# Mutating a minibinder against a PPOX class oxidoreductase

The target was a PPOX class F420-dependent oxidoreductase from Mycobacteriales, paired with a 94-residue minibinder.

Target sequence: MTVIPESHTDLLTRPLFGHLATIRPDGTAQSNPVWYIWDGEVVQFTFSTKQQKHRNVLTNPHVALSIQDPEDPYRYLEVRGIVETVDPDPNGGEFFMKLNTHYNGPFTESLYPTEGGIYTMRPTSTSKQGQ

Starting binder: SFAVGFITDIGPNEVFMLAQWVRQEAKKRGLSFKEVVEEIFRELVENYGVDPELAKKAGEKLLKFVENLQKATKKDVEELLALLEKVSEAINAN

Co-folded model of the target and the binder:
Amino acid sequence: MTVIPESHTDLLTRPLFGHLATIRPDGTAQSNPVWYIWDGEVVQFTFSTKQQKHRNVLTNPHVALSIQDPEDPYRYLEVRGIVETVDPDPNGGEFFMKLNTHYNGPFTESLYPTEGGIYTMRPTSTSKQGQ
Amino acid sequence: SFAVGFITDIGPNEVFMLAQWVRQEAKKRGLSFKEVVEEIFRELVENYGVDPELAKKAGEKLLKFVENLQKATKKDVEELLALLEKVSEAINAN
Repeated sequence: MTVIPESHTDLLTRPLFGHLATIRPDGTAQSNPVWYIWDGEVVQFTFSTKQQKHRNVLTNPHVALSIQDPEDPYRYLEVRGIVETVDPDPNGGEFFMKLNTHYNGPFTESLYPTEGGIYTMRPTSTSKQGQ
Repeated sequence: SFAVGFITDIGPNEVFMLAQWVRQEAKKRGLSFKEVVEEIFRELVENYGVDPELAKKAGEKLLKFVENLQKATKKDVEELLALLEKVSEAINAN
């Protein structure tokens, strides 16, 4: 059971850039392109703990992910949700490499350069445009 | 500027996003990777006040990374990220 409309699930399964809206500690907004992966229930991201969006999510876990269809600028999906967990990325960056492989294809070795986490967002509502 | 978007909140993902963008831009415009990288860092120096020596170092490292993307090592990513973090700090201060 999901709030994700069946007509737009391709925007979550394809390796597209989503724009993730997060709220800074001072209440101002930030929106950046991110990698994401959807398992059918939750959407996951990875960030470095040095990044501003990491600090934003720690202080306000409400986020929105907007994904425009690269082939139709009038077609998009917005997924609103809550980052429920932030877990360590195990085995020297296994999750980072999963995402990197999803977007860029396979690499010969782990490229995980720094401490990051797995940010798990539970979708709570969506908006859509187009077919 | 497009390059500013990936650099303003830079992390490991953004290093790869920037590198892939350079490759795609070069192909689309019929430019070398070097020409695209030089455009990015010239803009950062001229419009965002990034130190020219920092820009030169970061640009050279980005170019090498883009040219050898599929053979990149963890050290390559670490070194490039550290330079781009300094560029990010300079952009955000101006």

The target's site spanned strands (H19, Q30, N32 to V34), loops (including F17, W35, Q51 and L111 to P113) and helices (including K53, F96, Y103 and N104).

All structures and effects on binding were computed, not measured. Each trial mutated the template, meaning the best binder so far, and was compared with it.

## Trial 1: L69V/E85S

L69V/E85S was predicted to diminish binding. Binder loop position 69 only grazed target F107 with either side chain, while serine in helix 5 gave up E85's salt bridge to target K50. Neither mutation could be blamed individually, and both were dropped.

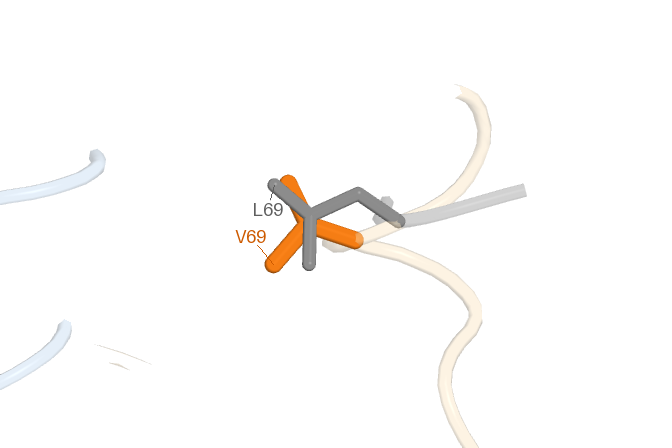
L69V, with no target residue near enough to draw; close-ups show old side chains in gray, new ones in orange and target residues in blue. The close-ups each come from a single predicted structure, whose polar contacts are dashed; a bond that most other predictions lack is treated as absent in the text.

## Trial 2: E14N/M17L

Predicted affinity was far lower with E14N/M17L. In the template's helix 2, E14 formed a hydrogen bond with target Q51 and a salt bridge with K53, while M17 lay against target F17, V34 and W35. Removing the charge and branching the hydrophobic side chain left no reliable binding pose to inspect.

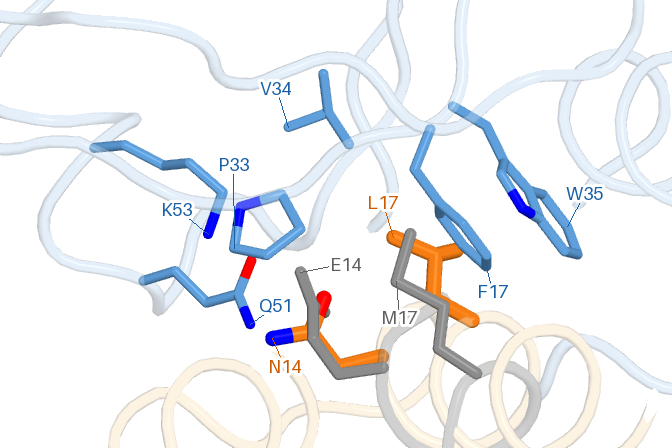
E14N/M17L beside target F17, V34, W35, Q51 and K53.

## Trial 3: Q20P/A72V/L81E

The modelled interface deteriorated with Q20P/A72V/L81E. Proline lost Q20's hydrogen bond to target N104 and, lacking a backbone NH, may have strained binder helix 2. Binder positions 72 and 81 remained marginal contacts, but K74 lost its packing against target L111 and Y112.

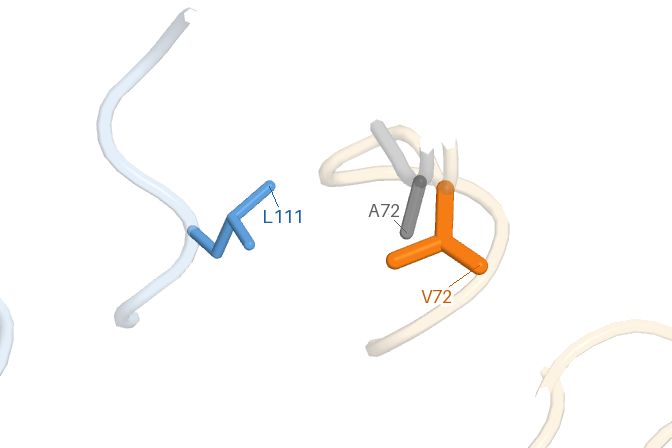
A72V near target L111.

## Trial 4: Q20A

Q20A left predicted affinity about the same. Alanine also gave up the hydrogen bond to target N104, suggesting that this bond was dispensable and did not by itself explain the previous result. The starting design remained the template.

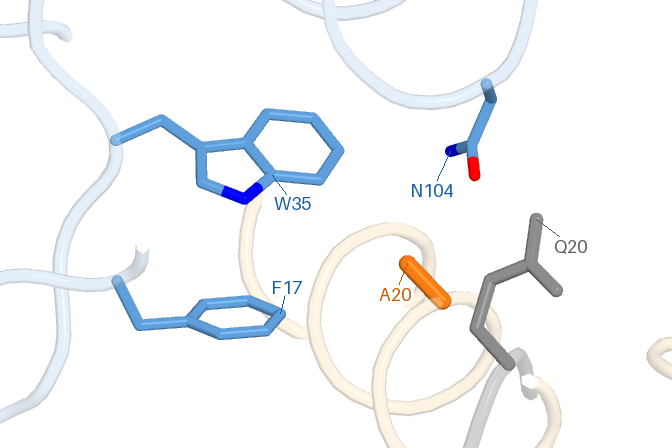
Q20A with target F17, W35 and N104.

## Trial 5: I10F

The modelled interface was essentially unchanged by I10F. Both isoleucine and phenylalanine in this binder loop merely brushed target Q51, so the ring apparently found nothing useful to cover. It was not kept.

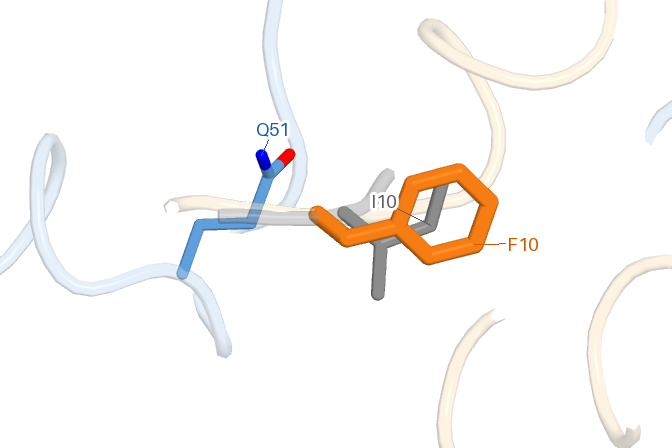
I10F near target Q51.

## Trial 6: A72L/E85W

A72L/E85W was predicted to have little effect on binding. Leucine reached target L111, although binder K74 lost its contact there. Tryptophan replaced the salt bridge to target K50 with packing against that lysine. These exchanges may have balanced out, and the template stayed.

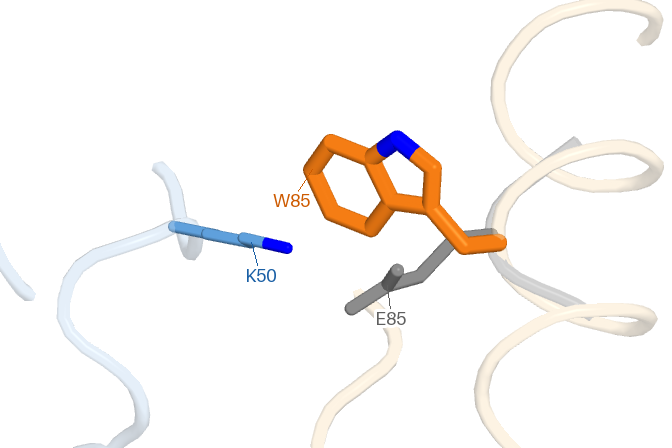
E85W beside target K50.

## Trial 7: N13S/Q20Y

The modelled interface improved with N13S/Q20Y, both in helix 2. Serine retained asparagine's hydrogen bond to the backbone of target T46 and packed against F96 instead of W35. Where glutamine had engaged only target N104, tyrosine also reached F17, W35 and Y103.

A ring plausibly suited this aromatic patch, though the mutations' contributions were not separated. Both entered the template, which had improved despite losing the salt bridge from binder E85 to target K50.

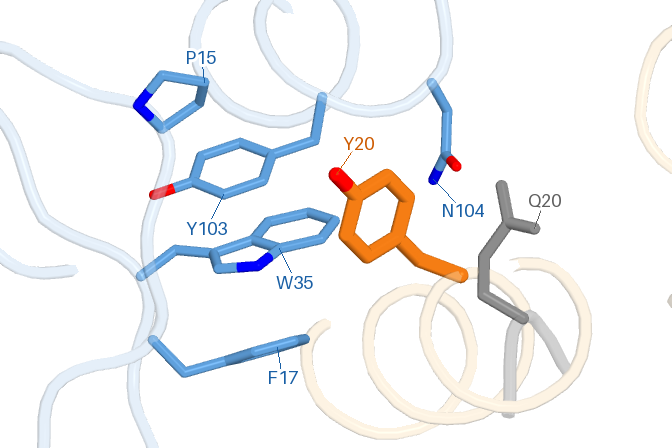
Q20Y among target P15, F17, W35, Y103 and N104.

## Trial 8: G5A

Predicted affinity held steady with G5A. The added methyl group in binder helix 1 rested on target P33, while binder T8 lost a hydrogen bond to target N32, possibly offsetting it. Glycine was retained.

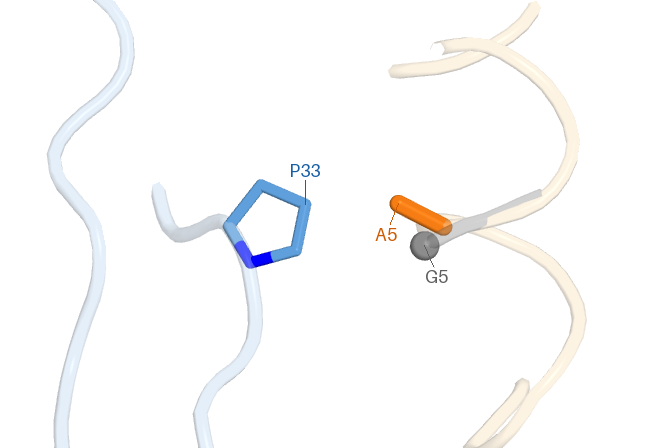
G5A next to target P33.

## Trial 9: A72V

A72V, part of the unsuccessful combination in trial 3, was predicted to boost binding when made alone on this template. Like alanine, valine only skimmed target L111, so its own contacts did not explain the gain. Elsewhere, binder P12 regained target F96 and binder S13 met target W35, perhaps through a subtle reseating. V72 was carried forward.

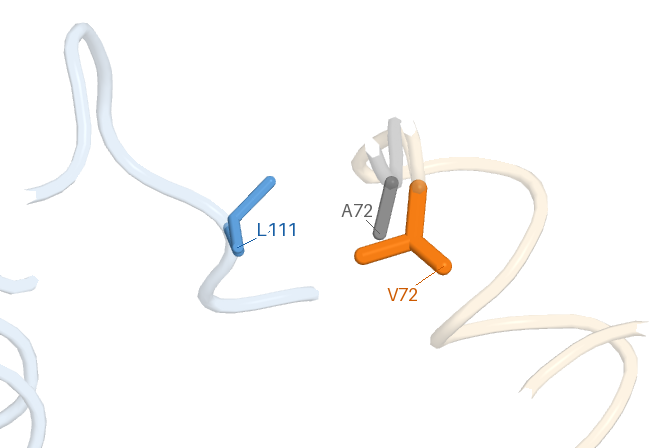
A72V beside target L111.

## Trial 10: I10M/M17L

With I10M/M17L, the modelled interface deteriorated. Binder position 10 still hardly reached target Q51. Leucine kept methionine's contacts with target F17, V34 and W35 but traded P33 for Y103, and binder K74 came away from target L111 and Y112. The pair was discarded.

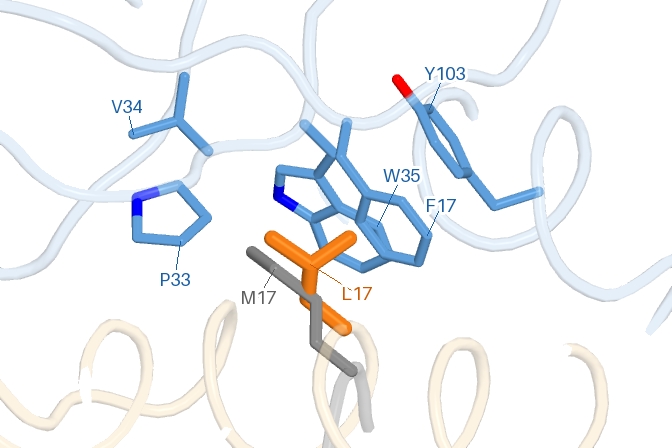
M17L among target F17, P33, V34, W35 and Y103.

## Trial 11: G5A/F6E/E14V

G5A/F6E/E14V lowered predicted affinity. Glutamate removed F6's packing against target F17 and P33, putting a charge by a nonpolar surface. Valine could not reproduce E14's bonds to target Q51 and K53, and alanine made no lasting contact. Since G5A alone had been neutral, the other mutations were the likelier causes.

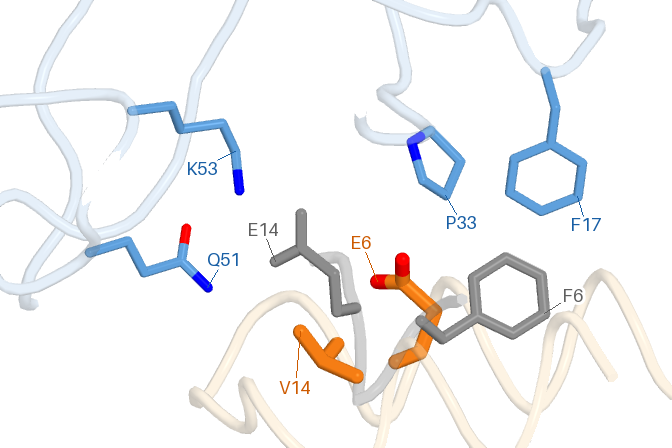
F6E/E14V with target F17, P33, Q51 and K53.

## Trial 12: M17F

M17F was predicted to diminish binding sharply. The new ring touched target F17, V34 and W35 but not P33. Binder P12, S13 and F16 lost packing against target F96, W35 and F107, respectively. A rigid ring may have been too bulky where flexible methionine had fitted, disturbing the seating of helix 2.

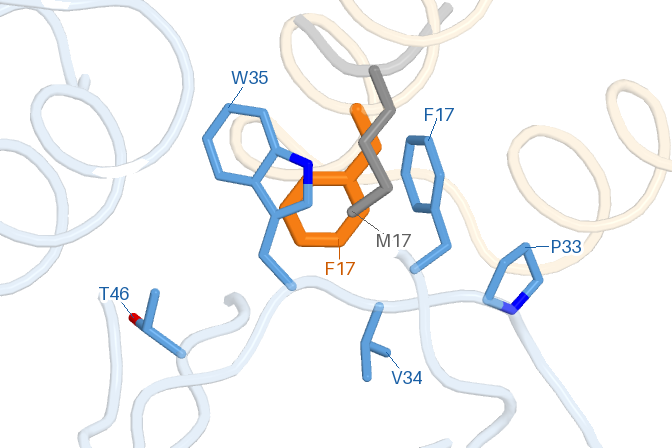
M17F among target F17, P33, V34, W35 and T46.

## Trial 13: M17L

Predicted affinity was also lower with M17L alone, though less severely. Leucine likewise lost target P33, and binder P12 and S13 again lost packing on target F96 and W35. Methionine's unbranched chain seemed to fit this template better, and this mutation could have accounted for the decline in trial 10.

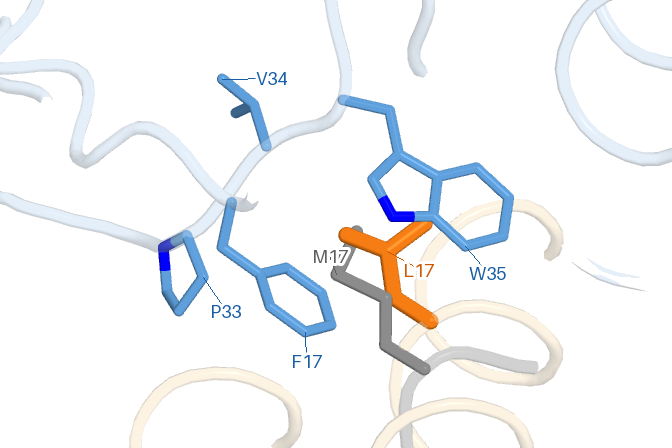
M17L with target F17, P33, V34 and W35.

## Trial 14: I10D/Y20Q

The modelled interface deteriorated greatly with I10D/Y20Q. Glutamine touched target F17, W35 and N104, whereas tyrosine in this template had packed only on N104, so those contacts did not explain the drop.

Aspartate made no stable contact, and neighbouring binder D9 lost hydrogen bonds to target Q30 and the Q52 backbone. A second acid may have unsettled the loop, but its effect was not isolated.

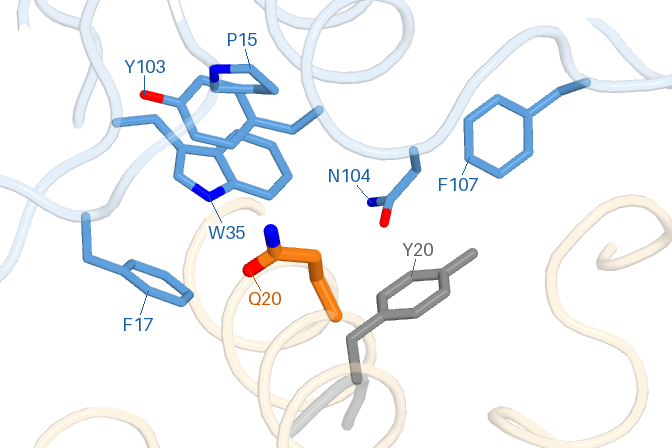
Y20Q among target P15, F17, W35, Y103, N104 and F107.

## Trial 15: I7F/M17L/W21Y

I7F/M17L/W21Y was predicted to boost binding. Binder position 7 stayed clear of the target, but tyrosine packed against target F17, which tryptophan had not steadily reached. Leucine exchanged target P33 for Y103, and binder S13 gained hydrogen bonds to target W35 and the T46 backbone.

Because M17L alone had been unfavorable, the gain appeared to require one or both accompanying mutations. All three joined the template.

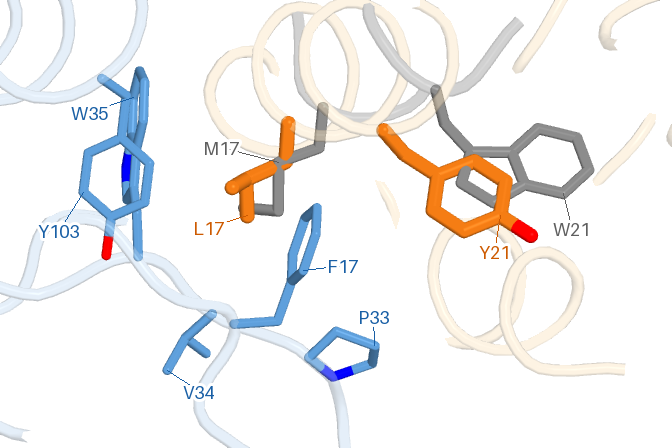
M17L/W21Y with target F17, P33, V34, W35 and Y103.

## Trial 16: D9Y

D9Y gave lower predicted affinity. In its loop, aspartate had formed a salt bridge with target K53 and hydrogen bonds to Q30 and the Q51 to K53 stretch. Tyrosine instead engaged target S48 and Q51, and the binder shifted. The small acid had probably served as an anchor, and it was retained.

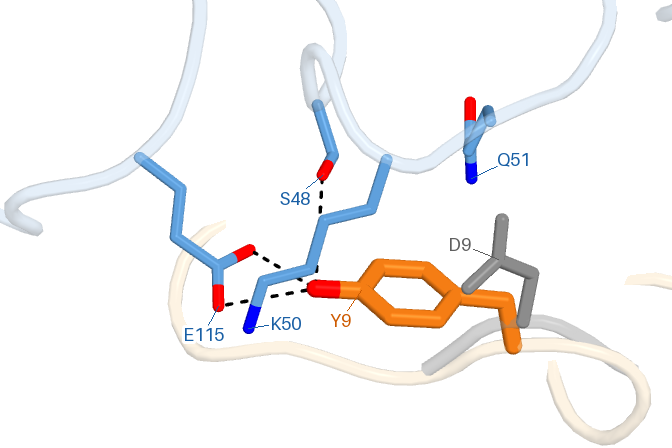
D9Y with target S48, K50, Q51 and E115, the old binder overlaid on the new pose.

## Trial 17: F2M

F2M made no appreciable difference to the modelled interface. Methionine in helix 1 preserved phenylalanine's packing against target F17 but not H19, suggesting that the latter mattered little. The template was unchanged.

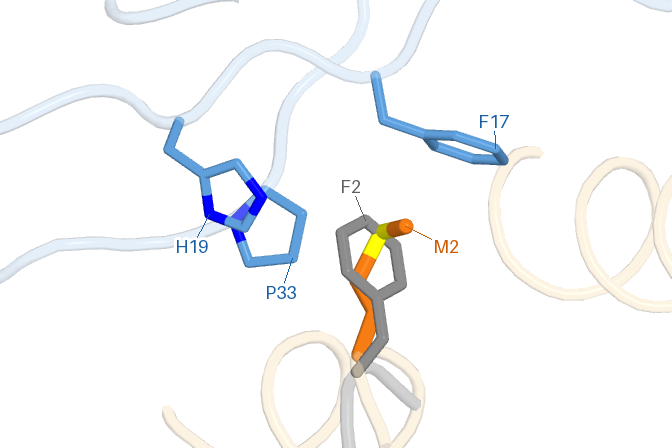
F2M near target F17, H19 and P33.

## The resulting design

The best design came from trial 15 and carried I7F/N13S/M17L/Q20Y/W21Y/A72V. Its interface was modelled with confidence, and its predicted affinity was far higher than at the start.

Final binder: SFAVGFFTDIGPSEVFLLAYYVRQEAKKRGLSFKEVVEEIFRELVENYGVDPELAKKAGEKLLKFVENLQKVTKKDVEELLALLEKVSEAINAN

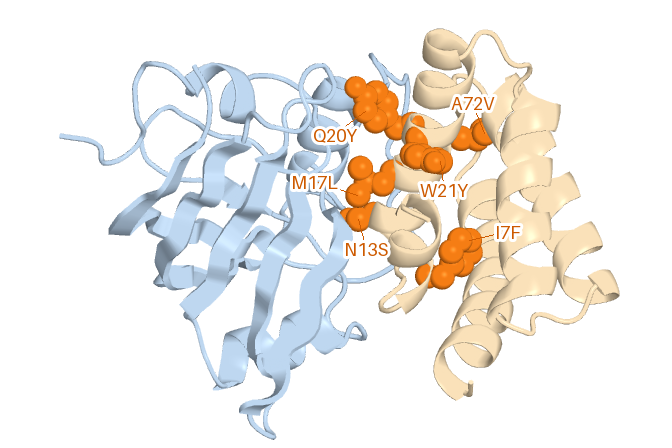
The final complex, with the target in pale blue, the binder in pale orange and side chains that differ from the start as orange spheres.

## What this target wants

The predictions favored acids facing the target's polar patch at Q30, Q51 and K53. Binder D9 had direct support, while E14 was only replaced alongside other mutations.

They also favored hydrophobic and aromatic coverage nearby. In the final model, binder F6, L17, Y20 and Y21 surrounded target F17, while binder P12 and F16 covered target F96. Binder S13 supplied a small hydrogen-bonding side chain at target W35 and T46. Valine was preferred to alanine at binder position 72, by target L111, though the reason remained unclear.

Binder position 17 needed an aliphatic side chain: methionine was favored until leucine arrived with I7F/W21Y. The predictions argued against a ring at position 9 or 17 and, less directly, against acids at 6 or 10, proline at 20 and removing the charge at 14. The salt bridge to target K50 appeared expendable.